# Reading a phosphatase surface, one swap at a time

The target is a HAD family phosphatase from a Parcubacteria group bacterium, and the sequence shown may be one domain of it. HAD enzymes are a large family, many of which remove phosphate groups using a catalytic aspartate.

Target sequence: MVKAVLFDMDGLMVESEMLHYQAYKEVLVRLGVALTMEDYFAAWGSDKDMCMRFVEKFHTPISAAELLEQKNTLFRQVYIYKVTPQQGLLDLLRTLKESHYLLAVCSSSQMHEIEIVLKAIGARQFFDQVISAESVENGKPAPDCYLLTAQKLAVEPADCLVLEDAPKGVAAAKAAEMKCFAIPSTGLETADFSKADNIFKNLGEVTIEMINK

The site combines two kinds of surface. Helices supply a greasy patch (M18, Y21, M37, Y40, F41) fringed by the charged residues E17, E38, R53 and E56. Loops add W44 to K48, a stretch from T186 to T190, and K201.

The binder is a 93-residue minibinder that meets this site with strands, a helix and connecting loops.

Starting binder: GKEVEERFERIKKIVEDVLKDAPEVKGLKVSYDEKYPNEVNVLFETDDGEKVYGKIVEKAKELKKRLMEKIPGVEDVQVPRLGNVWNLKIVIN

Backbone model:
Amino acid sequence: MVKAVLFDMDGLMVESEMLHYQAYKEVLVRLGVALTMEDYFAAWGSDKDMCMRFVEKFHTPISAAELLEQKNTLFRQVYIYKVTPQQGLLDLLRTLKESHYLLAVCSSSQMHEIEIVLKAIGARQFFDQVISAESVENGKPAPDCYLLTAQKLAVEPADCLVLEDAPKGVAAAKAAEMKCFAIPSTGLETADFSKADNIFKNLGEVTIEMINK
Amino acid sequence: GKEVEERFERIKKIVEDVLKDAPEVKGLKVSYDEKYPNEVNVLFETDDGEKVYGKIVEKAKELKKRLMEKIPGVEDVQVPRLGNVWNLKIVIN
Repeated sequence: MVKAVLFDMDGLMVESEMLHYQAYKEVLVRLGVALTMEDYFAAWGSDKDMCMRFVEKFHTPISAAELLEQKNTLFRQVYIYKVTPQQGLLDLLRTLKESHYLLAVCSSSQMHEIEIVLKAIGARQFFDQVISAESVENGKPAPDCYLLTAQKLAVEPADCLVLEDAPKGVAAAKAAEMKCFAIPSTGLETADFSKADNIFKNLGEVTIEMINK
Repeated sequence: GKEVEERFERIKKIVEDVLKDAPEVKGLKVSYDEKYPNEVNVLFETDDGEKVYGKIVEKAKELKKRLMEKIPGVEDVQVPRLGNVWNLKIVIN
């Protein structure tokens, strides 16, 4: 019987892709570059790879590392406050809280950033534990972050459900011997989620009945 | 090179077979950057990305299956989206 629901934050709980695009666009405009959606998509990938491609394409007067730092600084100062909840998140949190599940967030972000995001989307009050997994020894797909979260909640892994958006996160949950539902994030909809116990289009499709099967 | 361009044209034809006549898809553009020849971008718009989300994802899965069957090295078809603007990014090894 599931007693705790563990939420990955990044890609699962927030809609932020447009905000990252806007942050890159704003930084690049300050450097004399007009970033289009086509340019953004052509370079789309990890932030490090995207910055390397932008520097190369636009011959920016700053390095890829400096571009990334400027984008992240702008995002943390302005755009992080504008994040919105993924479809169905708040209704699910309300339902789970009313049904007396223990609720936790686990994110690789710094604690203060997690707190800002949770407040911005109106979700902070639902969580019994907020875990910054920045310092875990082994990142996803290793189980470290989810095992730490279960430990902080004082629950057994077998009593946990993980909600995840990415194959590495599903792998981490299964390595922790936890039940895992996948809600693929933007860009990952065609990835291999076969290890997940179920796959949903959005969080609104998740029901208490499905959690307990 | 010639081999890359021939592969691109094969990919483009498969993309068009899957997407060109889909009523949800507008302004289909298939391209690649010569500096990154192992990535092909499939750019298009929809009227209401949220309403058609499931249909586009099913098309992307069909595209991934057909590309992996017919084009050596295709590893992934990613589905980044900004509102109603979509890019199905085809990744080749």

Every verdict on binding here is a prediction drawn from how a modelled interface scored; the structures are computed too, and nothing was measured. Each trial altered the running best, and a variant replaced it only if it was predicted to do better.

## Trial 1: E39→Q and L43→A

Both swaps fell on the binder's second strand. E39 formed a salt bridge with the target's R53, and L43 packed against the target's E38 and F41. For binding to the target, the pair was predicted to be strongly harmful. Q39 kept a hydrogen bond to R53, but A43 had no steady contact. A neutral side chain in place of a charged one, beside a much smaller hydrophobic one, probably weakened this edge, though the two effects can't be separated.

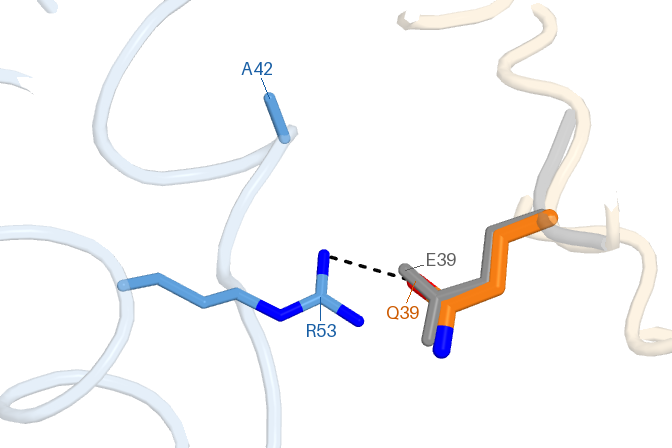
E39→Q near the target's A42 and R53, with the old side chain in gray, the new one in orange and the target's residues in blue. Throughout, dashed lines are the polar contacts of just the one model drawn; a bond that most other predictions lack is treated as absent in the text.

## Trial 2: V79→M and N87→F

V79, on the third strand, shared a backbone hydrogen bond with the target's G187 and packed on its E189. N87, on the fourth, packed on F41. The variant carried both swaps, and its predicted affinity decreased relative to the running best. M79 kept both contacts, and F87 reached M37 and E38 as well as F41. Yet the binder's L43 and V85 lost their packing on F41, so the bulky new ring may have crowded its neighbours.

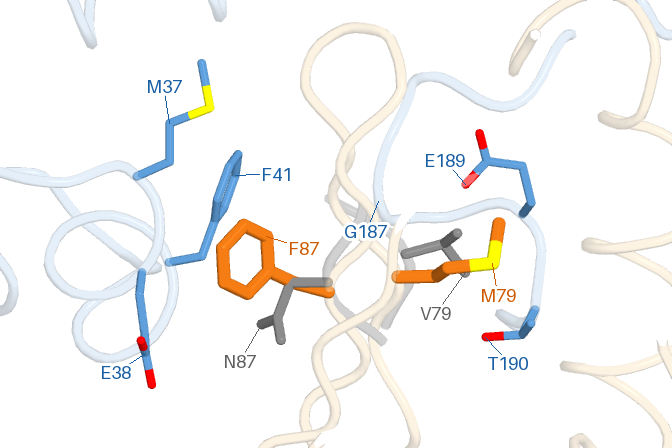
V79→M and N87→F near the target's M37, E38, F41, G187, E189 and T190.

## Trial 3: E39→N and Y53→F

E39 was again the partner of the target's R53. Y53, on the binder's second helix, hydrogen-bonded to the target's E189 and packed on E189 and K201. Taken together, the swaps appeared to disfavor binding heavily in the model. N39 only grazed R53, and F53 kept its packing on E189 but lost the hydrogen bond and K201. Small gains at V79 and P80 didn't make up for this. The missing charge and hydroxyl group are the likely causes, in unknown proportion.

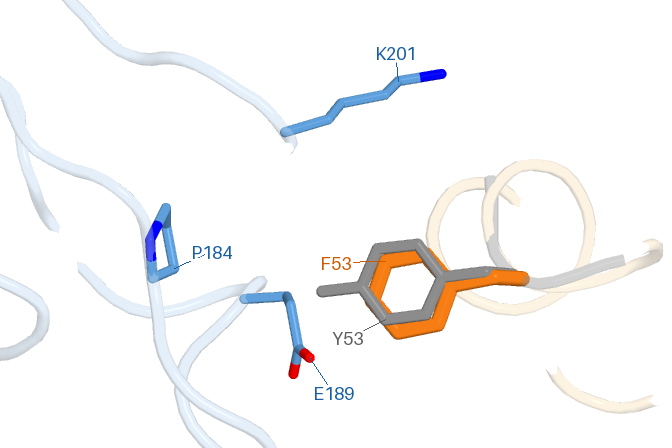
Y53→F near the target's P184, E189 and K201.

## Trial 4: K29→E and V79→R

K29, on the binder's first strand, formed a salt bridge with the target's E38, while V79 held its place beside G187 and E189. If you made both swaps in this binder, predicted binding went down sharply. The model gave no trustworthy placement, so no new contacts can be read. One plausible factor is charge: E29 would put a negative group where a positive one had faced E38.

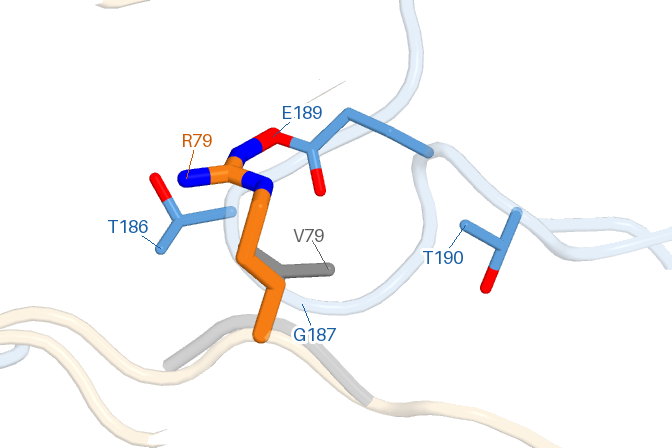
V79→R near the target's T186, G187, E189 and T190.

## Trial 5: E39→G and L43→F

Here E39, the salt-bridge partner of R53, lost its side chain altogether, and L43 became a larger aromatic. With both swaps, the binder's predicted hold on the target loosened. F43 still packed on E38 and F41, as leucine had, while G39 touched nothing steadily. That points toward the lost charge pair, although F43 may have carried a cost its contacts don't show.

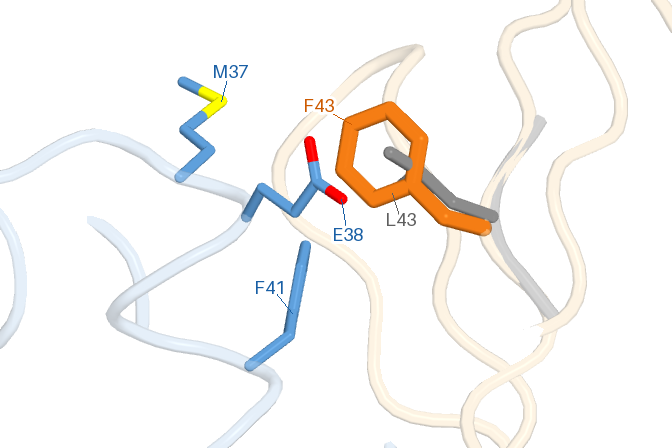
L43→F near the target's M37, E38 and F41.

## Trial 6: K64→N and L82→K

K64, on the second helix, hydrogen-bonded through its side chain to the backbone of the target's T190. L82, on the third strand, sat in the middle of the greasy patch, packing on E17, M18, Y21, M37, Y40 and F41. Engineered into the running best, the two swaps were predicted to loosen binding severely. The variant had no reliable modelled pose. A charged lysine is probably a poor replacement for leucine among so many hydrophobic side chains.

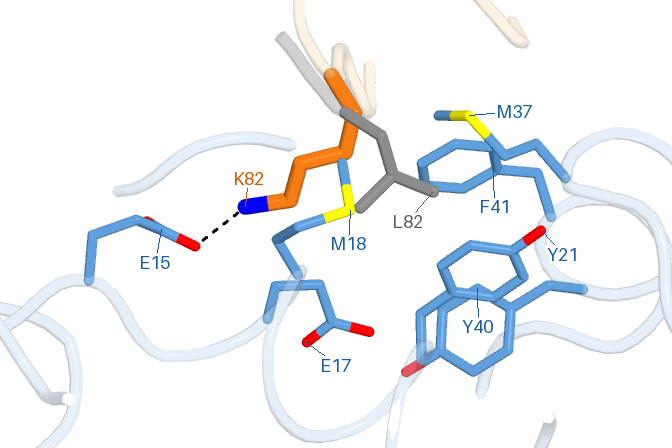
L82→K near the target's E15, E17, M18, Y21, M37, Y40 and F41.

## Trial 7: K64→F and L82→Q

The same two positions changed again, this time to an aromatic at K64's site by T190 and an uncharged polar group at L82's site in the patch. For binding to the target, the combination was predicted to be very harmful, and again the placement couldn't be trusted. Glutamine has no net charge, so if position 82 was to blame, polarity alone may be enough to cause trouble there.

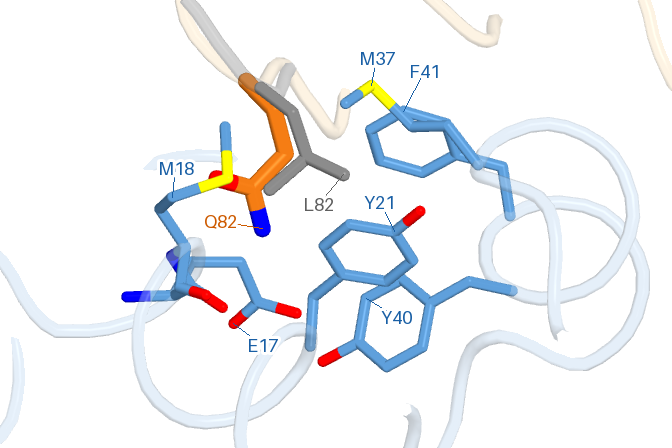
L82→Q near the target's M18, Y21, M37, Y40, F41 and E17.

## Trial 8: K29→Q and R81→Q

K29 held its salt bridge with the target's E38, and R81, on the third strand, lightly brushed E17, F41 and T186. Predicted affinity for the double variant decreased greatly relative to the running best. Q29 merely grazed E38, and Q81 kept only faint touches on F41 and T186. Both swaps removed a positive charge near acidic target residues, which likely mattered more at K29, where a salt bridge was lost.

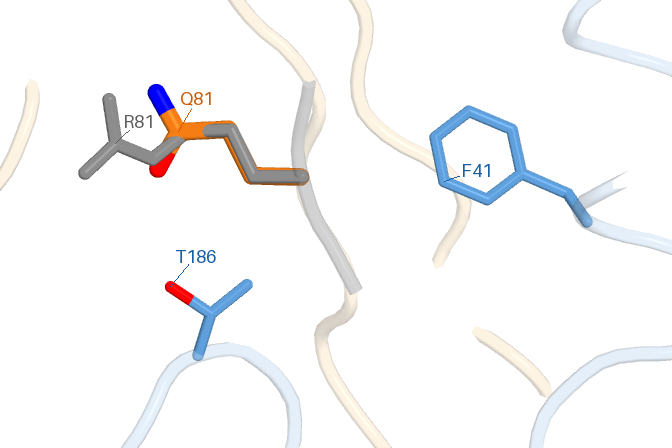
R81→Q near the target's F41 and T186.

## Trial 9: L43→F, V79→A and L82→K

Three hydrophobic contacts changed at once: L43 on E38 and F41, V79 by G187 and E189, and L82 in the greasy patch. Taken together, the swaps appeared to disfavor binding strongly, by prediction. No dependable pose emerged. The charge placed at position 82 is a reasonable suspect, but this trial can't clear the other two.

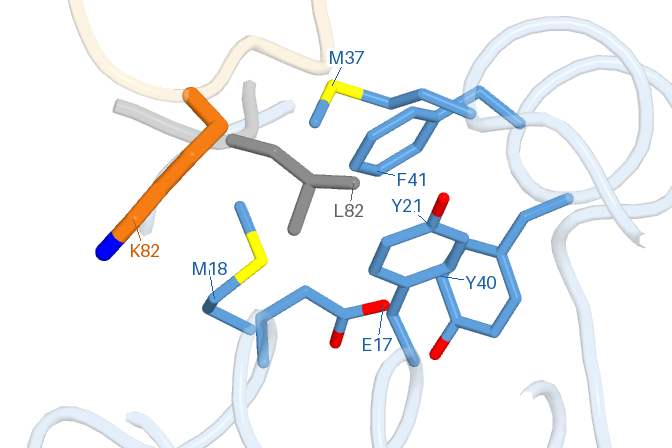
L82→K near the target's E17, M18, Y21, M37, Y40 and F41.

## Trial 10: G83→E and V91→L

G83, in a binder loop, just grazed the target's M18. V91, on the fourth strand, had no steady contact. If you made both swaps, predicted binding went up, so E83 and L91 were carried forward. E83 now packed on M18, while L91 still touched nothing. A side chain where glycine had none may have added useful surface, though L91 could have helped in ways the contacts don't reveal.

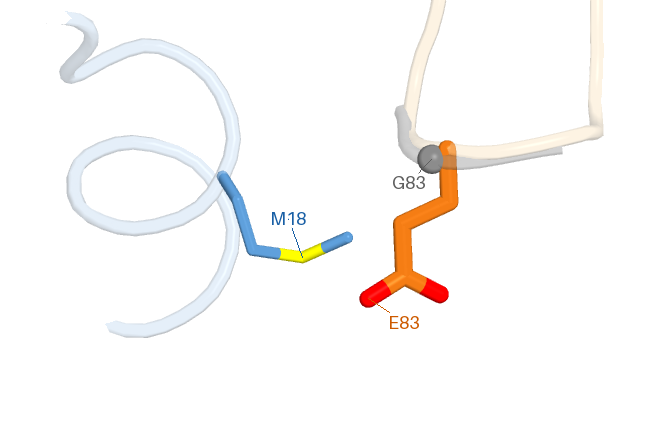
G83→E near the target's M18.

## Trial 11: K2→R, K70→E and E83→G

This trial returned position 83 to glycine, removing the packing on M18, and changed two helix residues, K2 and K70, that had no steady target contact. With all three swaps, the binder's predicted hold was about unchanged, and the running best stayed as it was, E83 included. G83 went back to grazing M18, and R2 and E70 made no steady contact. The M18 contact may therefore be worth little, unless the other swaps offset its loss.

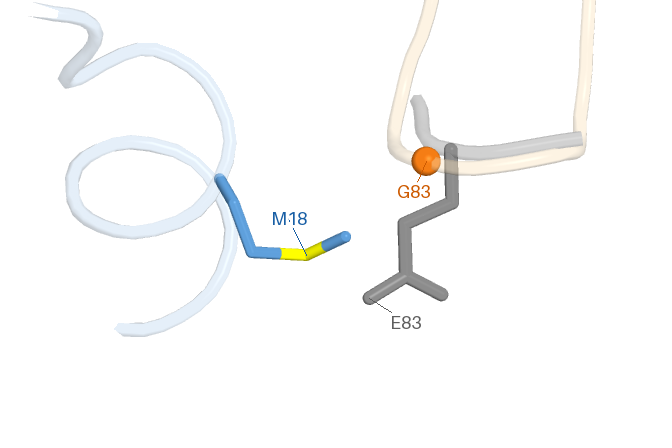
E83→G near the target's M18.

## Trial 12: Y36→I, N41→Q and K64→A

Y36, in a binder loop, packed on the target's R53 and hydrogen-bonded to E56. N41 grazed F41 and A42, and K64 bonded to the backbone of T190. Engineered into the running best, the trio was predicted to loosen binding by a wide margin. Q41 packed on A42, but I36 had no steady contact and A64 only skimmed T190. The binder's K35 also lost a salt bridge with E56. Isoleucine and alanine side chains can't form hydrogen bonds, a likely part of the loss.

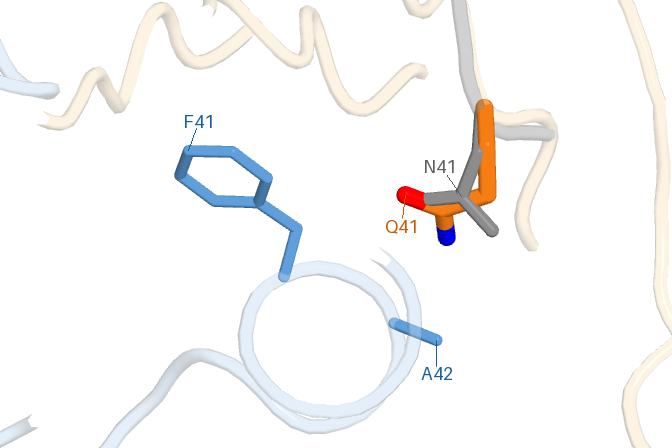
N41→Q near the target's F41 and A42.

## Trial 13: N41→F and L82→D

N41 lay lightly against the target's F41 and A42, and L82 filled the greasy patch. For binding to the target, this pair was predicted to be severely harmful. The model offered no pose firm enough to interpret. Aspartate is small and negatively charged, so it probably suits a hydrophobic patch bordered by E17 badly; the part played by F41 on the binder is unknown.

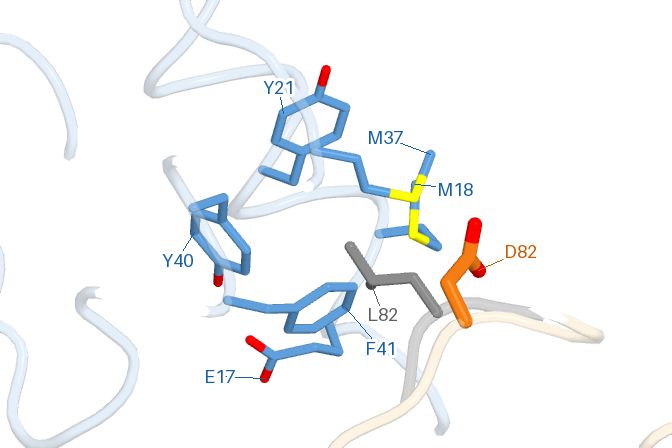
L82→D near the target's E17, M18, Y21, M37, Y40 and F41.

## Trial 14: E39→Q, Y53→V and P80→G

E39 paired with the target's R53, Y53 bonded to E189 and packed on K201, and P80, on the third strand, packed on F41 and W44. The triple variant's predicted affinity decreased markedly relative to the running best. Q39 kept a hydrogen bond to R53, V53 lost steady contact, and G80 only brushed its surroundings. Some backbone-directed hydrogen bonds appeared nearby as others vanished. Less side chain for packing at 53 and 80 is a likely contributor.

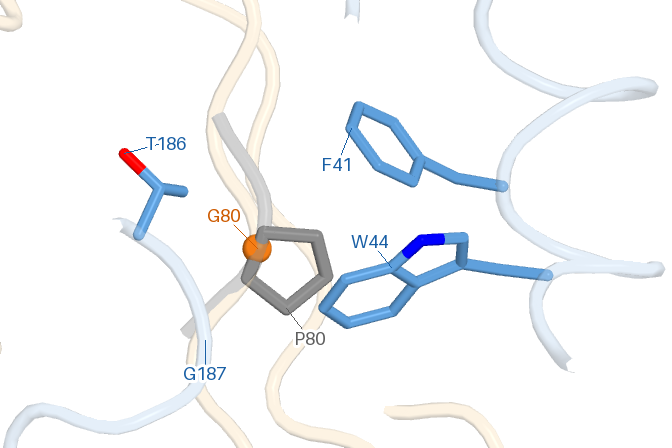
P80→G near the target's F41, W44, T186 and G187.

## Trial 15: K35→R and L43→F

K35, in a binder loop, formed a salt bridge with the target's E56, and L43 packed on E38 and F41. Taken as a pair, the swaps appeared to disfavor binding strongly in the model. The binder shifted in its modelled position: R35 packed on E56 without the salt bridge, F43 only skimmed F41, and L82 lost Y40. Arginine keeps the positive charge, so charge doesn't explain the result, and the contacts don't show which swap caused the shift.

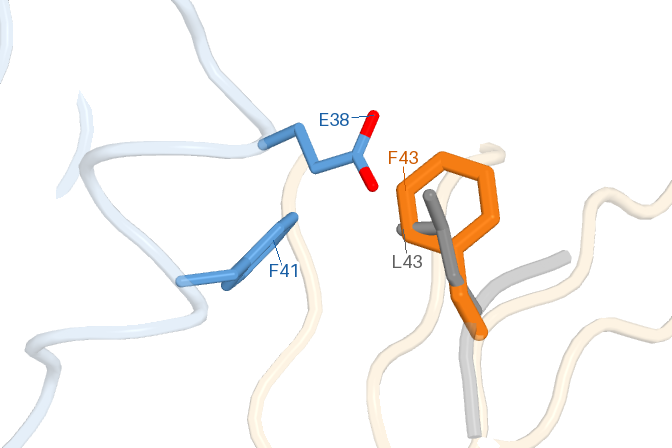
L43→F near the target's E38 and F41.

## Trial 16: E50→R, P80→L and W86→F

E50, on the second helix, and W86, on the fourth strand, had no steady target contact, while P80 packed on F41 and W44. If you made all three swaps, predicted binding went up, and all three were carried forward. R50 formed a salt bridge with the target's E15, L80 kept P80's contacts, and F86 grazed F41. Elsewhere, the binder's D76 gained a hydrogen bond to T190, while Y53 lost its packing on K201. The new pairing of opposite charges is a plausible source of the gain, but no trial isolated it.

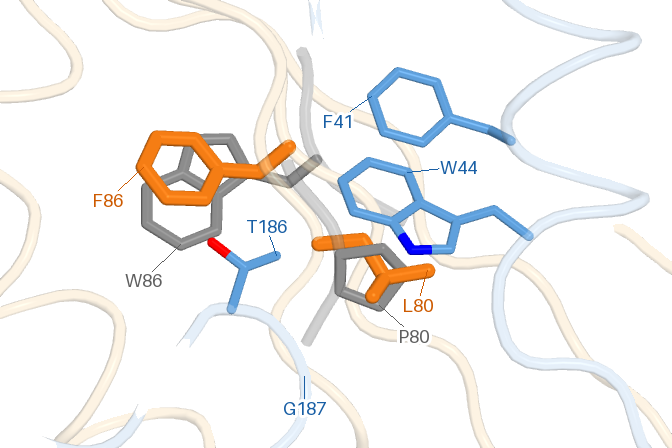
P80→L and W86→F near the target's F41, W44, T186 and G187.

## Trial 17: K35→A, L80→D and R81→E

K35 was paired with the target's E56, L80 packed on F41 and W44, and R81 lightly touched E15, F41, W44 and T186. With these swaps, the binder's predicted hold loosened drastically, and no pose could be relied on. The changes removed one positive charge, reversed another near E15, and put an acid against two aromatics. Any of these could have hurt.

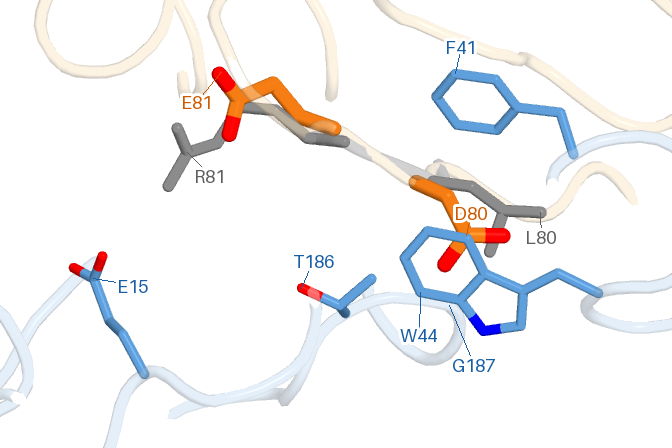
L80→D and R81→E, laid onto the earlier design's pose, near the target's E15, F41, W44, T186 and G187.

## Trial 18: E58→D and Q78→K

E58, on the second helix, grazed the target's K201, and Q78, on the third strand, packed on G45 and G187. Engineered into the running best, the two swaps were predicted to tighten binding, and both were kept. D58 formed a salt bridge with K201, K78 held the same two glycines, and the binder's E39 gained a hydrogen bond to S46. The new charge pair is the likeliest reason, though K78 can't be ruled out.

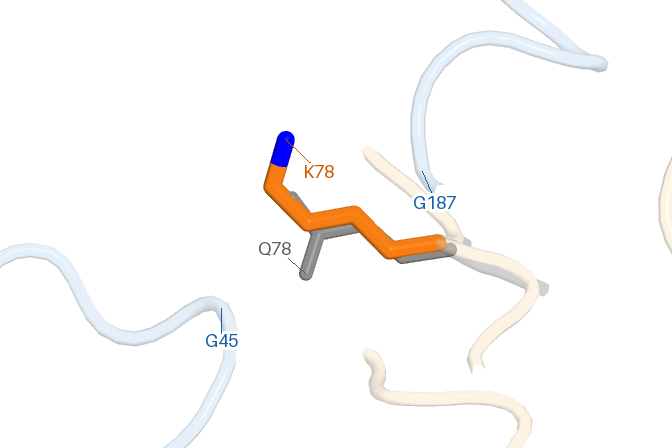
Q78→K near the target's G45 and G187.

## The overall best

The last variant was the overall best, predicted to bind far better than the start. It carries G83→E, V91→L, E50→R, P80→L, W86→F, E58→D and Q78→K.

Final binder: GKEVEERFERIKKIVEDVLKDAPEVKGLKVSYDEKYPNEVNVLFETDDGRKVYGKIVDKAKELKKRLMEKIPGVEDVKVLRLENVFNLKILIN

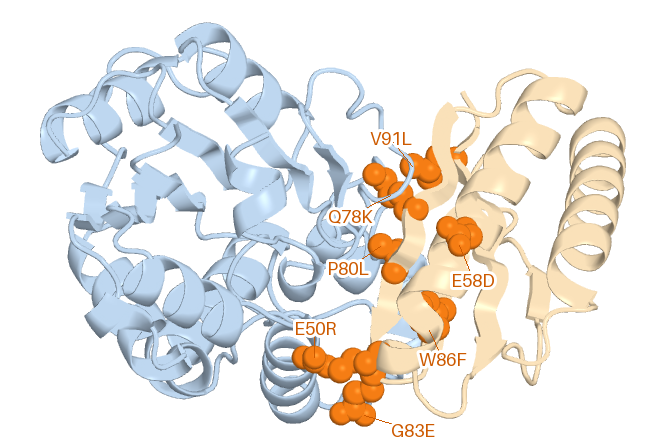
The whole final complex, with the target in pale blue, the binder in pale orange and the side chains that differ from the start as orange spheres.

## What this target wants from a binder

The predictions favor a hydrophobic center with well-matched charges around it. Position 82 reaches furthest into the patch around M18, Y21, M37 and F41, and leucine suits it; every variant with lysine, glutamine or aspartate there fared far worse, though always alongside other swaps. Leucine also looks best at 43, since alanine and phenylalanine appeared only in losing variants. At 80, proline or leucine can pack on F41 and W44, while glycine and aspartate came with heavy losses.

Around that center, the model favors a positive residue at 29 facing E38, lysine at 35 facing E56, and glutamate at 39 facing R53. Arginine at 50 and aspartate at 58 probably help by pairing with E15 and K201. Tyrosine at 36 and 53 and lysine at 64 supply hydrogen bonds that none of their tested replacements fully kept. Valine at 79 fits beside G187 and E189. Glutamate at 83 is optional on this evidence.

What to avoid is polar or charged groups in the greasy patch, acids facing E15 or E38, and trimmed side chains where the binder packs. Most swaps were tested in company, so these are leanings rather than rules, and only an experiment could show whether the design binds.